# Side-chain swaps in a nanobody against UPF0201 protein DRN28_05690

This site on the archaeal UPF0201 protein DRN28_05690 posed a mixed chemical problem: its strands placed greasy side chains beside charges of both signs, while its loops exposed polar groups. A binder had to cover the former without stranding the latter away from water.

Target sequence: MKGRVEIRVPLYPTESEEKVREAVLRIFPDAELRCEGEMLLGEAEELDTFLDIIKRHRIRDSAREFLLRRKSSGEYIFELNKQVATVGVVNFVEEQQPLGSILVILRPESDEEFIKRLTPTFEESEGEE

Starting nanobody: QVQLQESGGGLVQAGGSLTLSCAVSGLTIPLRADGWFRQAPGKEREFVAAIIKSDGSTYYTDSVKGRFTISRDNAKNTVFLQMNSLKPEDTAVYYCAASPWDQVPFLGRPNFYVYWGQGTQVTVSS

Structure prediction before any mutation:
């Protein structure tokens, strides 16, 4: 599945830029990342890894509900936990984290298909949180 | 749909005062810091002041300390900049900005702020 993904991540002096890059790439493997000042900026197009992580961890229902609250004018704006992203976990953040967050601005090519990928079938729903 | 709308700019004589307001609407993510920046013709946008939503702490660029006060009305989602003892060098377009992050060392960085108003002109005559 394709879309337009914009990524912003604060980089603290105590952080490894390489580890923060790896965290982003585990969720958006096609991301092109650059450092400008104390910010890591990125662009990506592939949504499959992000969606597959959500499916494998069986969080499609909660992810869909969270993301729909973050939808405005055909795009989704949300924060991911920077620390657990280093081990390939998608965790949506509402509260401030000590080292900030991964800010994601996501415009799916097809919103209908994006939401369908986040919607388990009735039979699948028994294992979802 | 997050929108920031500045108001309160205008023409004022040196030594005068103005209050700028910034109304924030359409919140889709938590915003944790607000800032004011200004840009004079031919110059880069510069940091003026910031306020952290969680504890109300305030930060200022040196040239405005003691003259400007940033404040926030949380009930109305409105940020204010009280500008006293205005000088001709304060002449600029003033922008309000908002950030999902609140880490103090970054408050002066424009890239730290995700949402921006369209600006309001402040002109201070001699």
């Amino acid at each position: 599945m394709k879309g337009r993904v914009e990524i912003r991540v604060p980089l603290y002096p105590t952080e490894s830029e390489e580890k923060v890059r790896e965290a982003v790439l585990r969720i958006f493997p096609d991301a092109e990342l650059r450092c400008e000042g104390e910010m890591l900026l990125g662009e990506a197009e592939e949504l499959d890894t992000f969606l597959d992580i959500i499916k494998r961890h069986r969080i499609r229902d909660s992810a869909r509900e969270f993301l729909l609250r973050r939808k405005s004018s055909g795009e989704y704006i949300f924060e991911l936990n920077k620390q657990v992203a280093t081990v390939g976990v998608v965790n949506f953040v509402e509260e401030q984290q000590p080292l900030g967050s991964i800010l994601v601005i996501l415009r799916p090519e097809s919103d209908e298909e994006f939401i369908k990928r986040l919607t388990p079938t009735f039979e699948e729903s028994e294992g979802e949180e | 749909q997050v929108q920031l709308q500045e108001s309160g700019g205008g023409l004022v004589q040196a030594g005068g005062s103005l209050t700028l307001s910034c109304a924030v609407s359409g919140l889709t993510i938590p915003l944790r810091a607000d800032g004011w920046f200004r840009q004079a013709p031919g110059k880069e946008r510069e940091f003026v002041a910031a306020i952290i939503k969680s504890d109300g702490s305030t930060y200022y660029t040196d040239s405005v300390k003691g003259r400007f006060t940033i404040s926030r009305d949380n009930a109305k989602n409105t940020v204010f900049l009280q500008m006293n003892s205005l000088k001709p060098e304060d002449t600029a377009v003033y922008y309000c900005a908002a950030s999902p992050w609140d880490q103090v060392p970054f408050l002066g960085r424009p890239n730290f702020y995700v949402y921006w108003g369209q600006g309001t002109q402040v002109t201070v005559s001699s």

Every structure and change in binding here was predicted, not measured. Numbering is sequential along each chain and follows no antibody scheme. Each mutant carried swaps in the binder and was compared with the parent sequence, the best design up to that point.

## Pro100→Asn, Trp101→Phe

In CDR3, Pro100 touched target Leu103, while Trp101 lay against target Arg8, Pro10, Met39, Gly100 and Leu103 and hydrogen-bonded to Ser101. With asparagine and phenylalanine there, predicted binding weakened sharply. Asn100 kept its contact, but Phe101 lost target Arg8, Gly100 and the hydrogen bond, plausibly because its smaller ring lacked a donor.

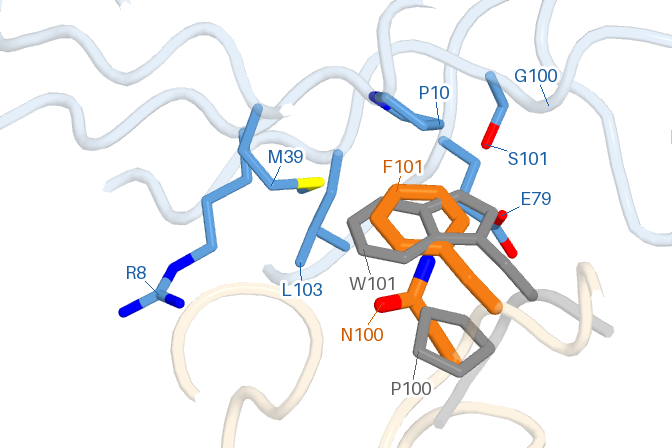
Trp101→Phe and Pro100→Asn near target Pro10, Met39 and Leu103, with old side chains gray, new ones orange and target residues blue. These views use one predicted model apiece and draw its polar contacts as dashes; only those that persist from model to model count as bonds in the text.

## Pro30→His, Arg32→Tyr, Phe106→Tyr, Arg109→Lys

In CDR1, Pro30 grazed the target, and Arg32 formed a salt bridge with target Glu79. In CDR3, Phe106 covered target Pro10, Tyr12 and Glu38, and Arg109 paired with that glutamate. These swaps were predicted to weaken binding greatly. No reliable pose emerged to show why.

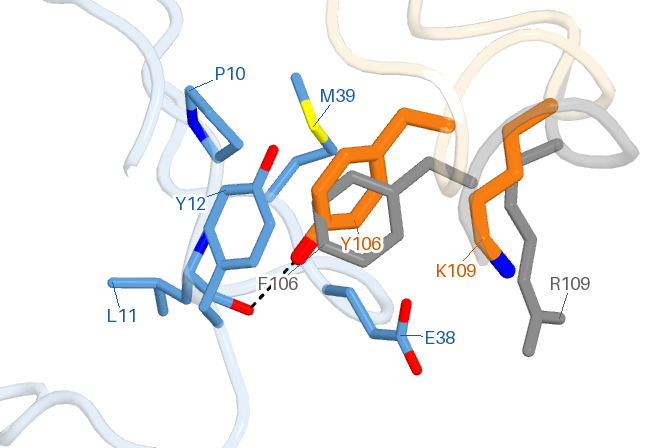
Phe106→Tyr and Arg109→Lys near target Pro10, Tyr12 and Glu38.

## Gln103→Glu, Val114→Ala

CDR3's Gln103 hydrogen-bonded to target Tyr12 and the Gln97 backbone, and Val114 touched target Leu103. With glutamate and alanine, the predicted direction was steeply downward. The mutant could not be placed confidently, though glutamate's inability to donate hydrogen bonds may have contributed.

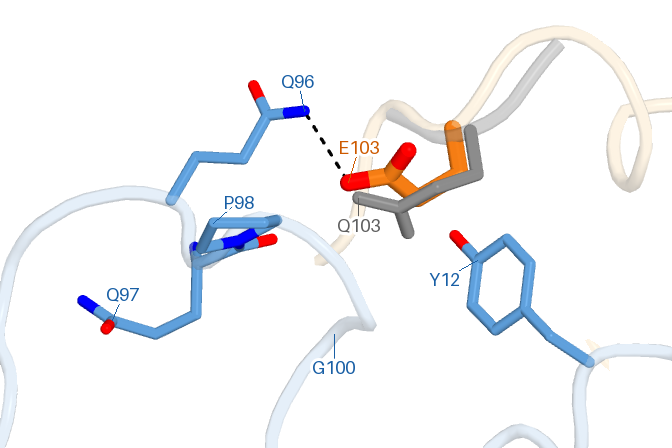
Gln103→Glu near target Tyr12 and Gln97.

## Ile29→Trp, Pro30→Trp, Arg32→Gln, Pro100→Lys

Ile29 rested on target Ile77, Pro30 sat at the rim, Arg32 paired with target Glu79, and Pro100 met target Leu103. The swaps seemed to hurt modelled binding badly. The pose was uncertain, leaving crowding by adjacent tryptophans and loss of the arginine's charge as guesses.

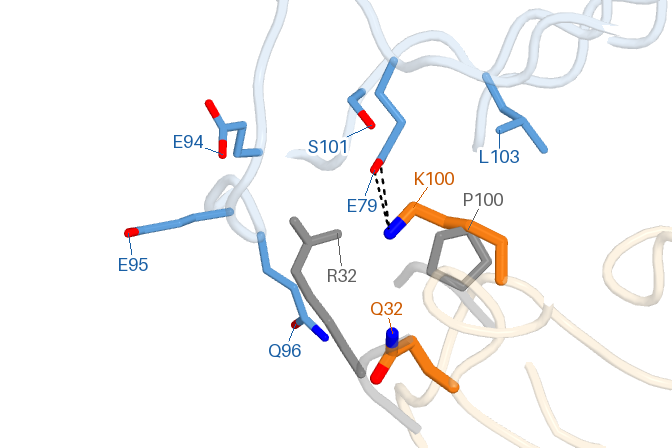
Pro100→Lys and Arg32→Gln near target Glu79, Glu94 and Leu103.

## Pro100→Leu, Asp102→Trp, Tyr113→Trp, Tyr115→His

Pro100 touched target Leu103, Asp102 hydrogen-bonded to target Gln96, Tyr113's backbone bonded to target Arg8, and Tyr115 brushed target Ile77. These CDR3 swaps yielded a much looser predicted binder. Leu100 shifted to target Ile77, Trp102 bonded to Gln96 through its own backbone, and the other two behaved as before. The contacts did not explain so large a loss.

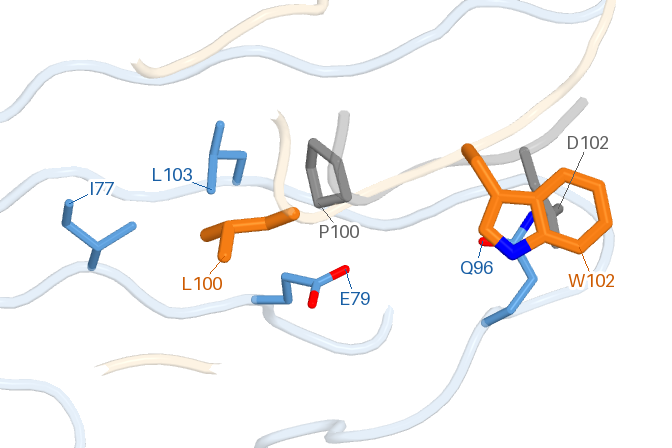
Pro100→Leu and Asp102→Trp near target Ile77, Gln96 and Leu103.

## Arg32→Val, Asp102→Asn, Gln103→Arg, Phe106→Tyr

Arg32, Asp102 and Gln103 all hydrogen-bonded to the target loop around Gln96, and Phe106 leaned on target Tyr12. This mutant was computed to be likely far looser than the parent sequence. No dependable pose was found, although valine could not have preserved Arg32's salt bridge.

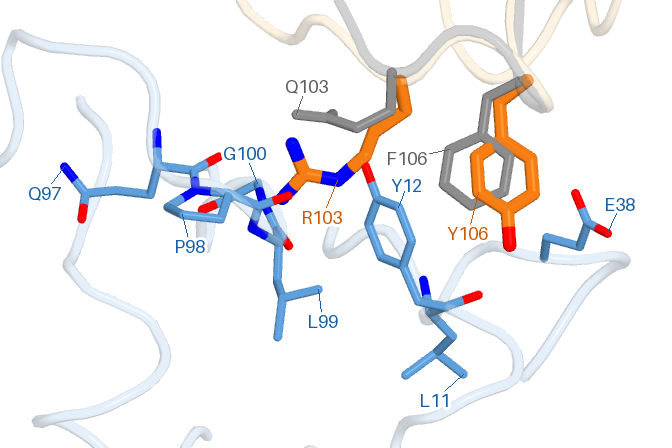
Gln103→Arg and Phe106→Tyr laid onto the parent's pose, near target Tyr12, Glu38 and Gln97.

## Gln103→Glu, Asn111→Ser

Gln103 linked target Tyr12 and Gln97, while CDR3's Asn111 touched target Met39 and bonded through its backbone to Arg8. With glutamate and serine, predicted binding weakened. Glu103 stayed against target Tyr12 but lost its hydrogen bonds, and Ser111 made only glancing contact. Either loss could have been responsible.

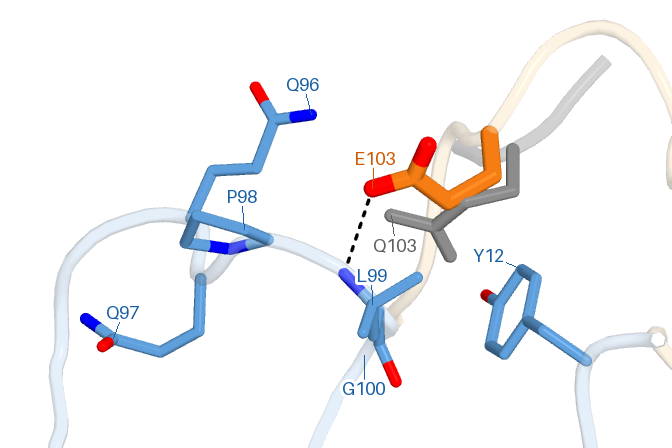
Gln103→Glu beside target Tyr12, Gln96 and Gln97.

## Trp101→Val, Phe106→Ile

Both aromatic rings met target Pro10, with Trp101 also reaching target Met39 and Leu103, and Phe106 target Tyr12 and Glu38. The branched replacements were predicted to weaken binding. Val101 touched only target Glu79 and Leu103, and Ile106 only Pro10 and Met39. Smaller side chains probably covered this surface less well.

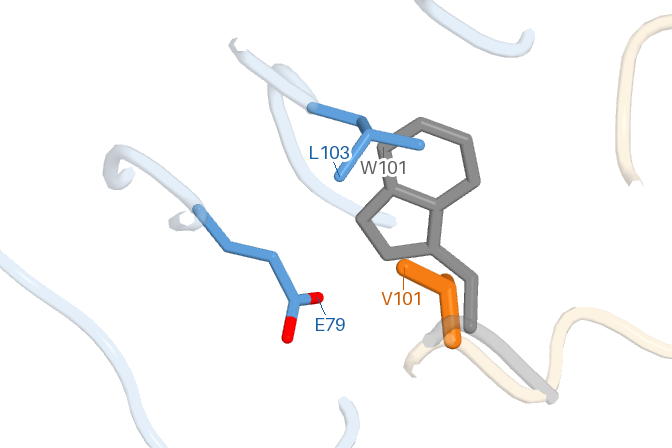
Trp101→Val near target Glu79 and Leu103, with the parent laid onto the new pose.

## Thr28→Ile, Asp102→Ser

CDR1's Thr28 skimmed target Arg69 through Ser72, and Asp102 hydrogen-bonded to target Gln96. With isoleucine and serine, the predicted direction was upward, and this mutant became the parent sequence. Ile28 settled against target Arg70, Ser72 and Ile77, its backbone bonding to Arg70, while Ser102 scarcely reached Gln96. Added nonpolar packing was a plausible cause, but so was removing an acid, since neither swap was tested alone.

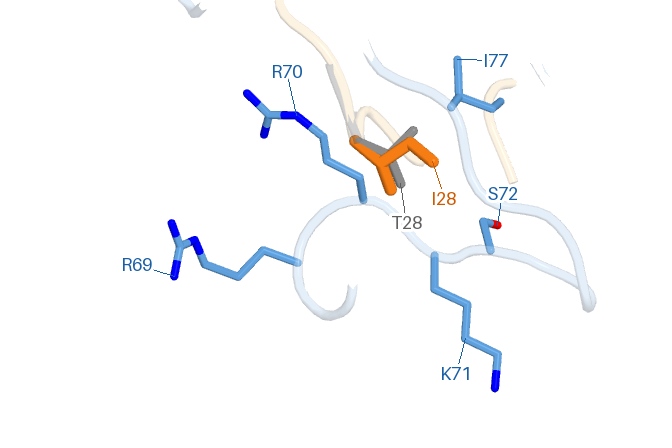
Thr28→Ile near target Arg70, Ser72 and Ile77.

## Arg32→Lys, Ser102→Asp, Gln103→Glu, Asn111→Ala

Arg32 now engaged target Glu79, Glu94 and Gln96, and Gln103 bonded to target Tyr12, Gln96 and Gln97. Ser102 and Asn111 made little contact. The swaps seemed to hurt predicted binding. Lys32 lost the salt bridge and Glu103 the Gln97 bond, while Asp102 stayed marginal and Ala111 engaged target Arg8 and Leu41. Charge alone may not have replaced arginine's forked hydrogen-bonding group.

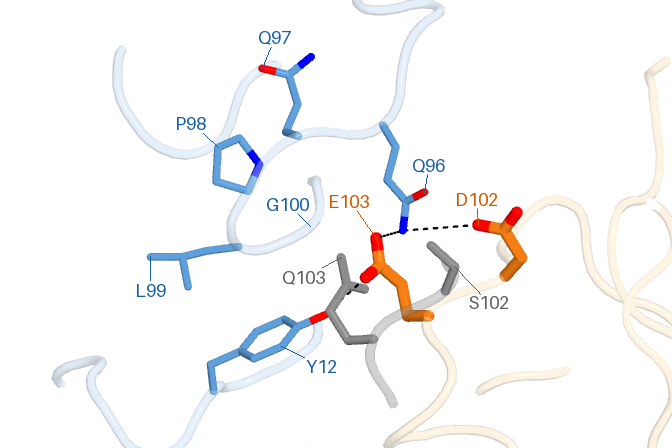
Gln103→Glu and Ser102→Asp near target Tyr12, Gln96 and Gln97.

## Ile28→Val, Pro100→Trp

Ile28 lay against target Arg70, Ser72 and Ile77, and Pro100 against target Leu103. Valine and tryptophan yielded a far looser modelled binder. Val28 kept only Ser72, while Trp100 spanned target Ile77 and Leu103. Valine's shorter reach may have mattered, or the new ring may have disturbed binder Trp101, which left target Gly100.

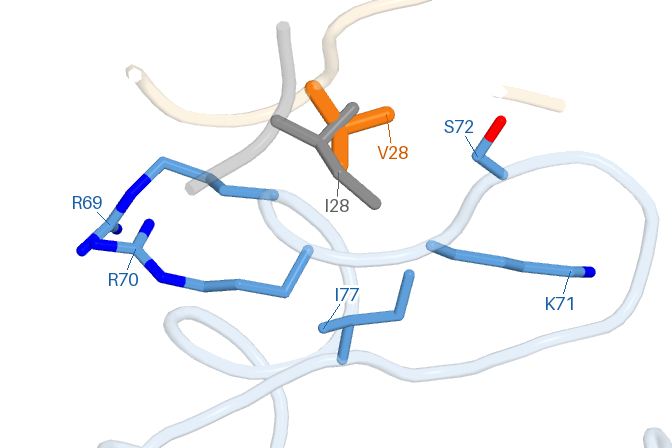
Ile28→Val near target Arg70, Ser72 and Ile77.

## Arg32→His, Trp101→Val

Arg32 paired with target Glu79, and Trp101 covered target Pro10, Met39 and Leu103. This mutant was predicted to be likely much looser than the parent sequence. His32 found no stable contact, and Val101 touched only Glu79. Giving up both sets of interactions probably explained the drop.

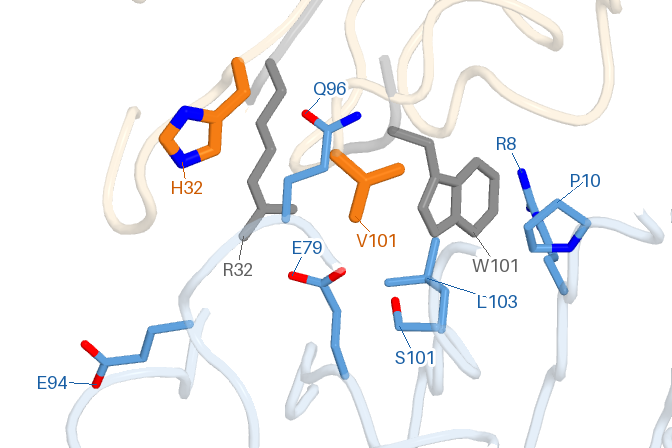
Trp101→Val and Arg32→His near target Pro10, Glu79 and Leu103.

## Ile29→Val, Arg32→Glu

Ile29 touched target Ile77, and Arg32 held target Glu79, Gln96 and the Glu94 backbone. With valine and glutamate, predicted binding fell steeply. Val29 kept its contact, but Glu32 merely brushed Gln96. The reversed charge was presumably repelled by this acidic patch.

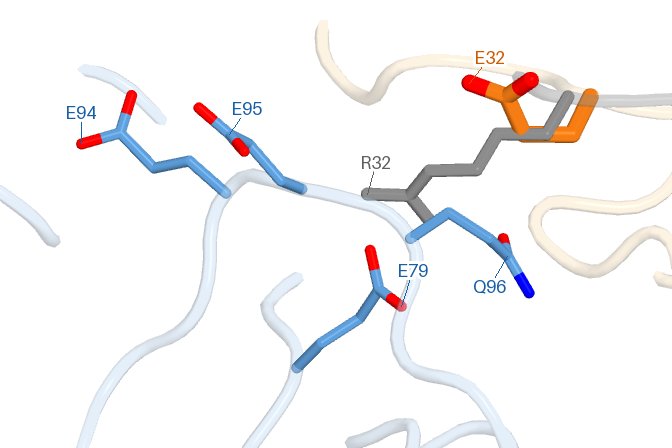
Arg32→Glu near target Glu79, Glu94 and Glu95.

## Ile28→Met, Ile29→Val

Both isoleucines touched target Ile77, and Ile28's backbone bonded to target Arg70. The swaps were predicted to weaken binding. Val29 again kept Ile77, whereas Met28 lay along target Arg70, Lys71 and Ser72, losing Ile77 and the backbone bond. A flexible, unbranched chain may have fitted less snugly.

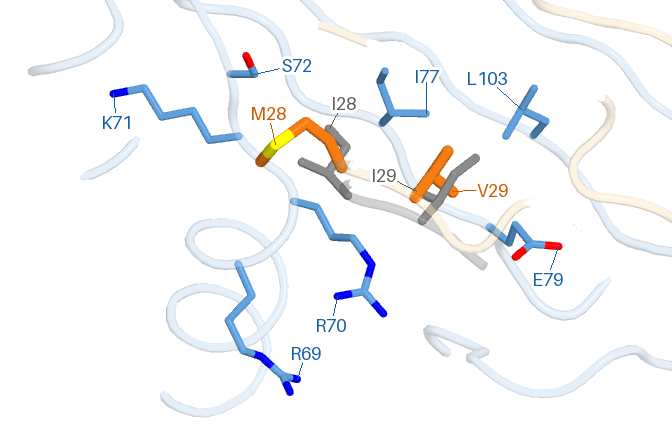
Ile28→Met and Ile29→Val near target Arg70, Lys71, Ser72 and Ile77.

## Trp101→Ile, Phe112→Met

Trp101 spread across the target's strands, while CDR3's Phe112 only grazed target Met39. With isoleucine and methionine, the predicted direction was downward. Ile101 retained just target Leu103, and Met112 had no lasting contact. Hydrophobicity apparently could not stand in for tryptophan's breadth and hydrogen bond.

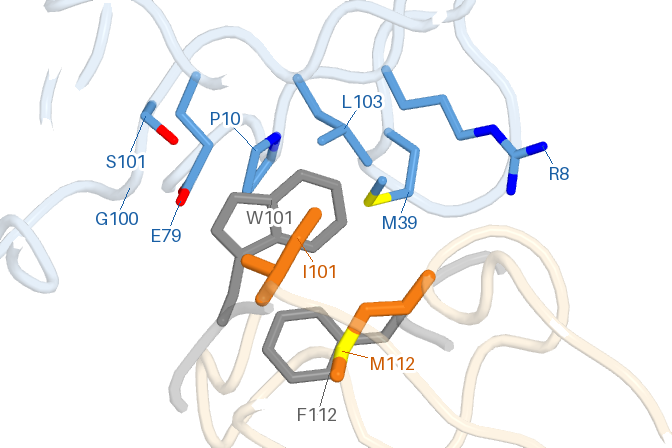
Trp101→Ile and Phe112→Met near target Pro10, Met39 and Leu103.

## Ile29→Ala, Pro100→Arg, Gln103→Asn, Arg109→Asn

Ile29 touched target Ile77, Pro100 met target Leu103, Gln103 bonded to target Tyr12, Gln96 and Gln97, and Arg109 paired with target Glu38. The swaps seemed to help predicted binding, and all were carried forward.

Asn103 kept glutamine's bonds and added one to the target's Pro98 backbone. Arg100 bonded to the target's Ile77 backbone, despite the like charge of target Arg70 nearby. Ala29 made little contact, and Asn109 traded its salt bridge for packing against target Met39. The new hydrogen bonds may have outweighed the losses, though no single swap could be credited.

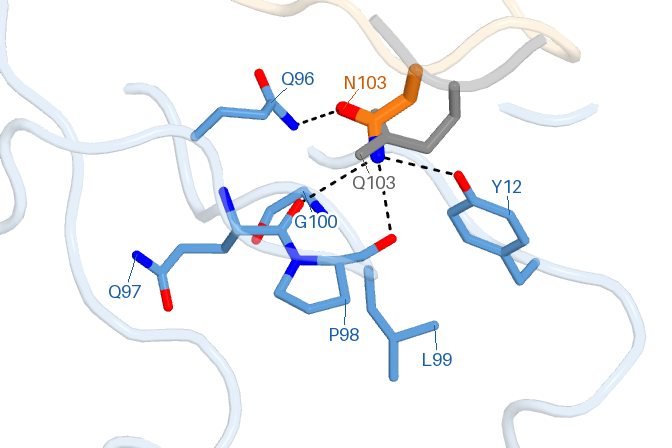
Gln103→Asn near target Tyr12, Gln96, Gln97 and Pro98.

## Thr28→Ile, Ile29→Ala, Pro100→Arg, Asp102→Ser, Gln103→Asn and Arg109→Asn together

The best design carried these swaps. It had a confidently modelled interface and was predicted to bind far better than the starting nanobody.

Final sequence: QVQLQESGGGLVQAGGSLTLSCAVSGLIAPLRADGWFRQAPGKEREFVAAIIKSDGSTYYTDSVKGRFTISRDNAKNTVFLQMNSLKPEDTAVYYCAASRWSNVPFLGNPNFYVYWGQGTQVTVSS

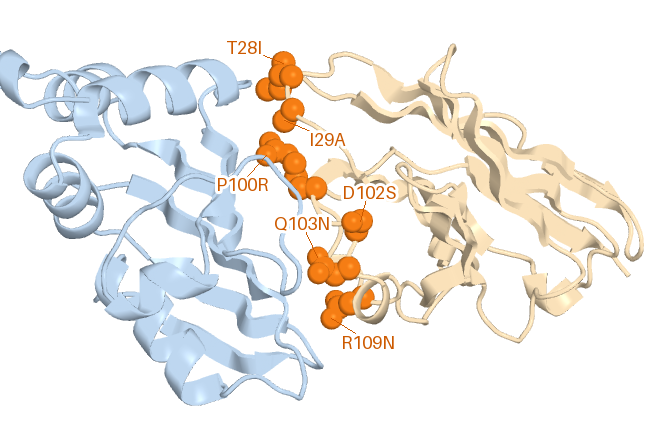
The final complex, with the target pale blue, the binder pale orange and side chains that differ from the start as orange spheres.

## What the target wanted

The predictions favored tryptophan at binder position 101, covering target Pro10, Met39 and Leu103 and bonding to Ser101, and arginine at 32, paired with target Glu79. They also favored a neutral amide at 103, between target Tyr12 and the Gln96 loop, and isoleucine at 28, against target Arg70 and Ser72. Binder Phe106 supplied a ring beside target Tyr12, and the backbone at 111 and 113 held target Arg8.

Binder Ile29 and the salt bridge at 109 appeared dispensable, and arginine was the only replacement at 100 seen in an improved mutant. Because swaps always came in groups, each preference remained an inference. The predictions argued against shrinking Trp101, replacing Arg32 even with lysine, or placing a charge at binder position 103.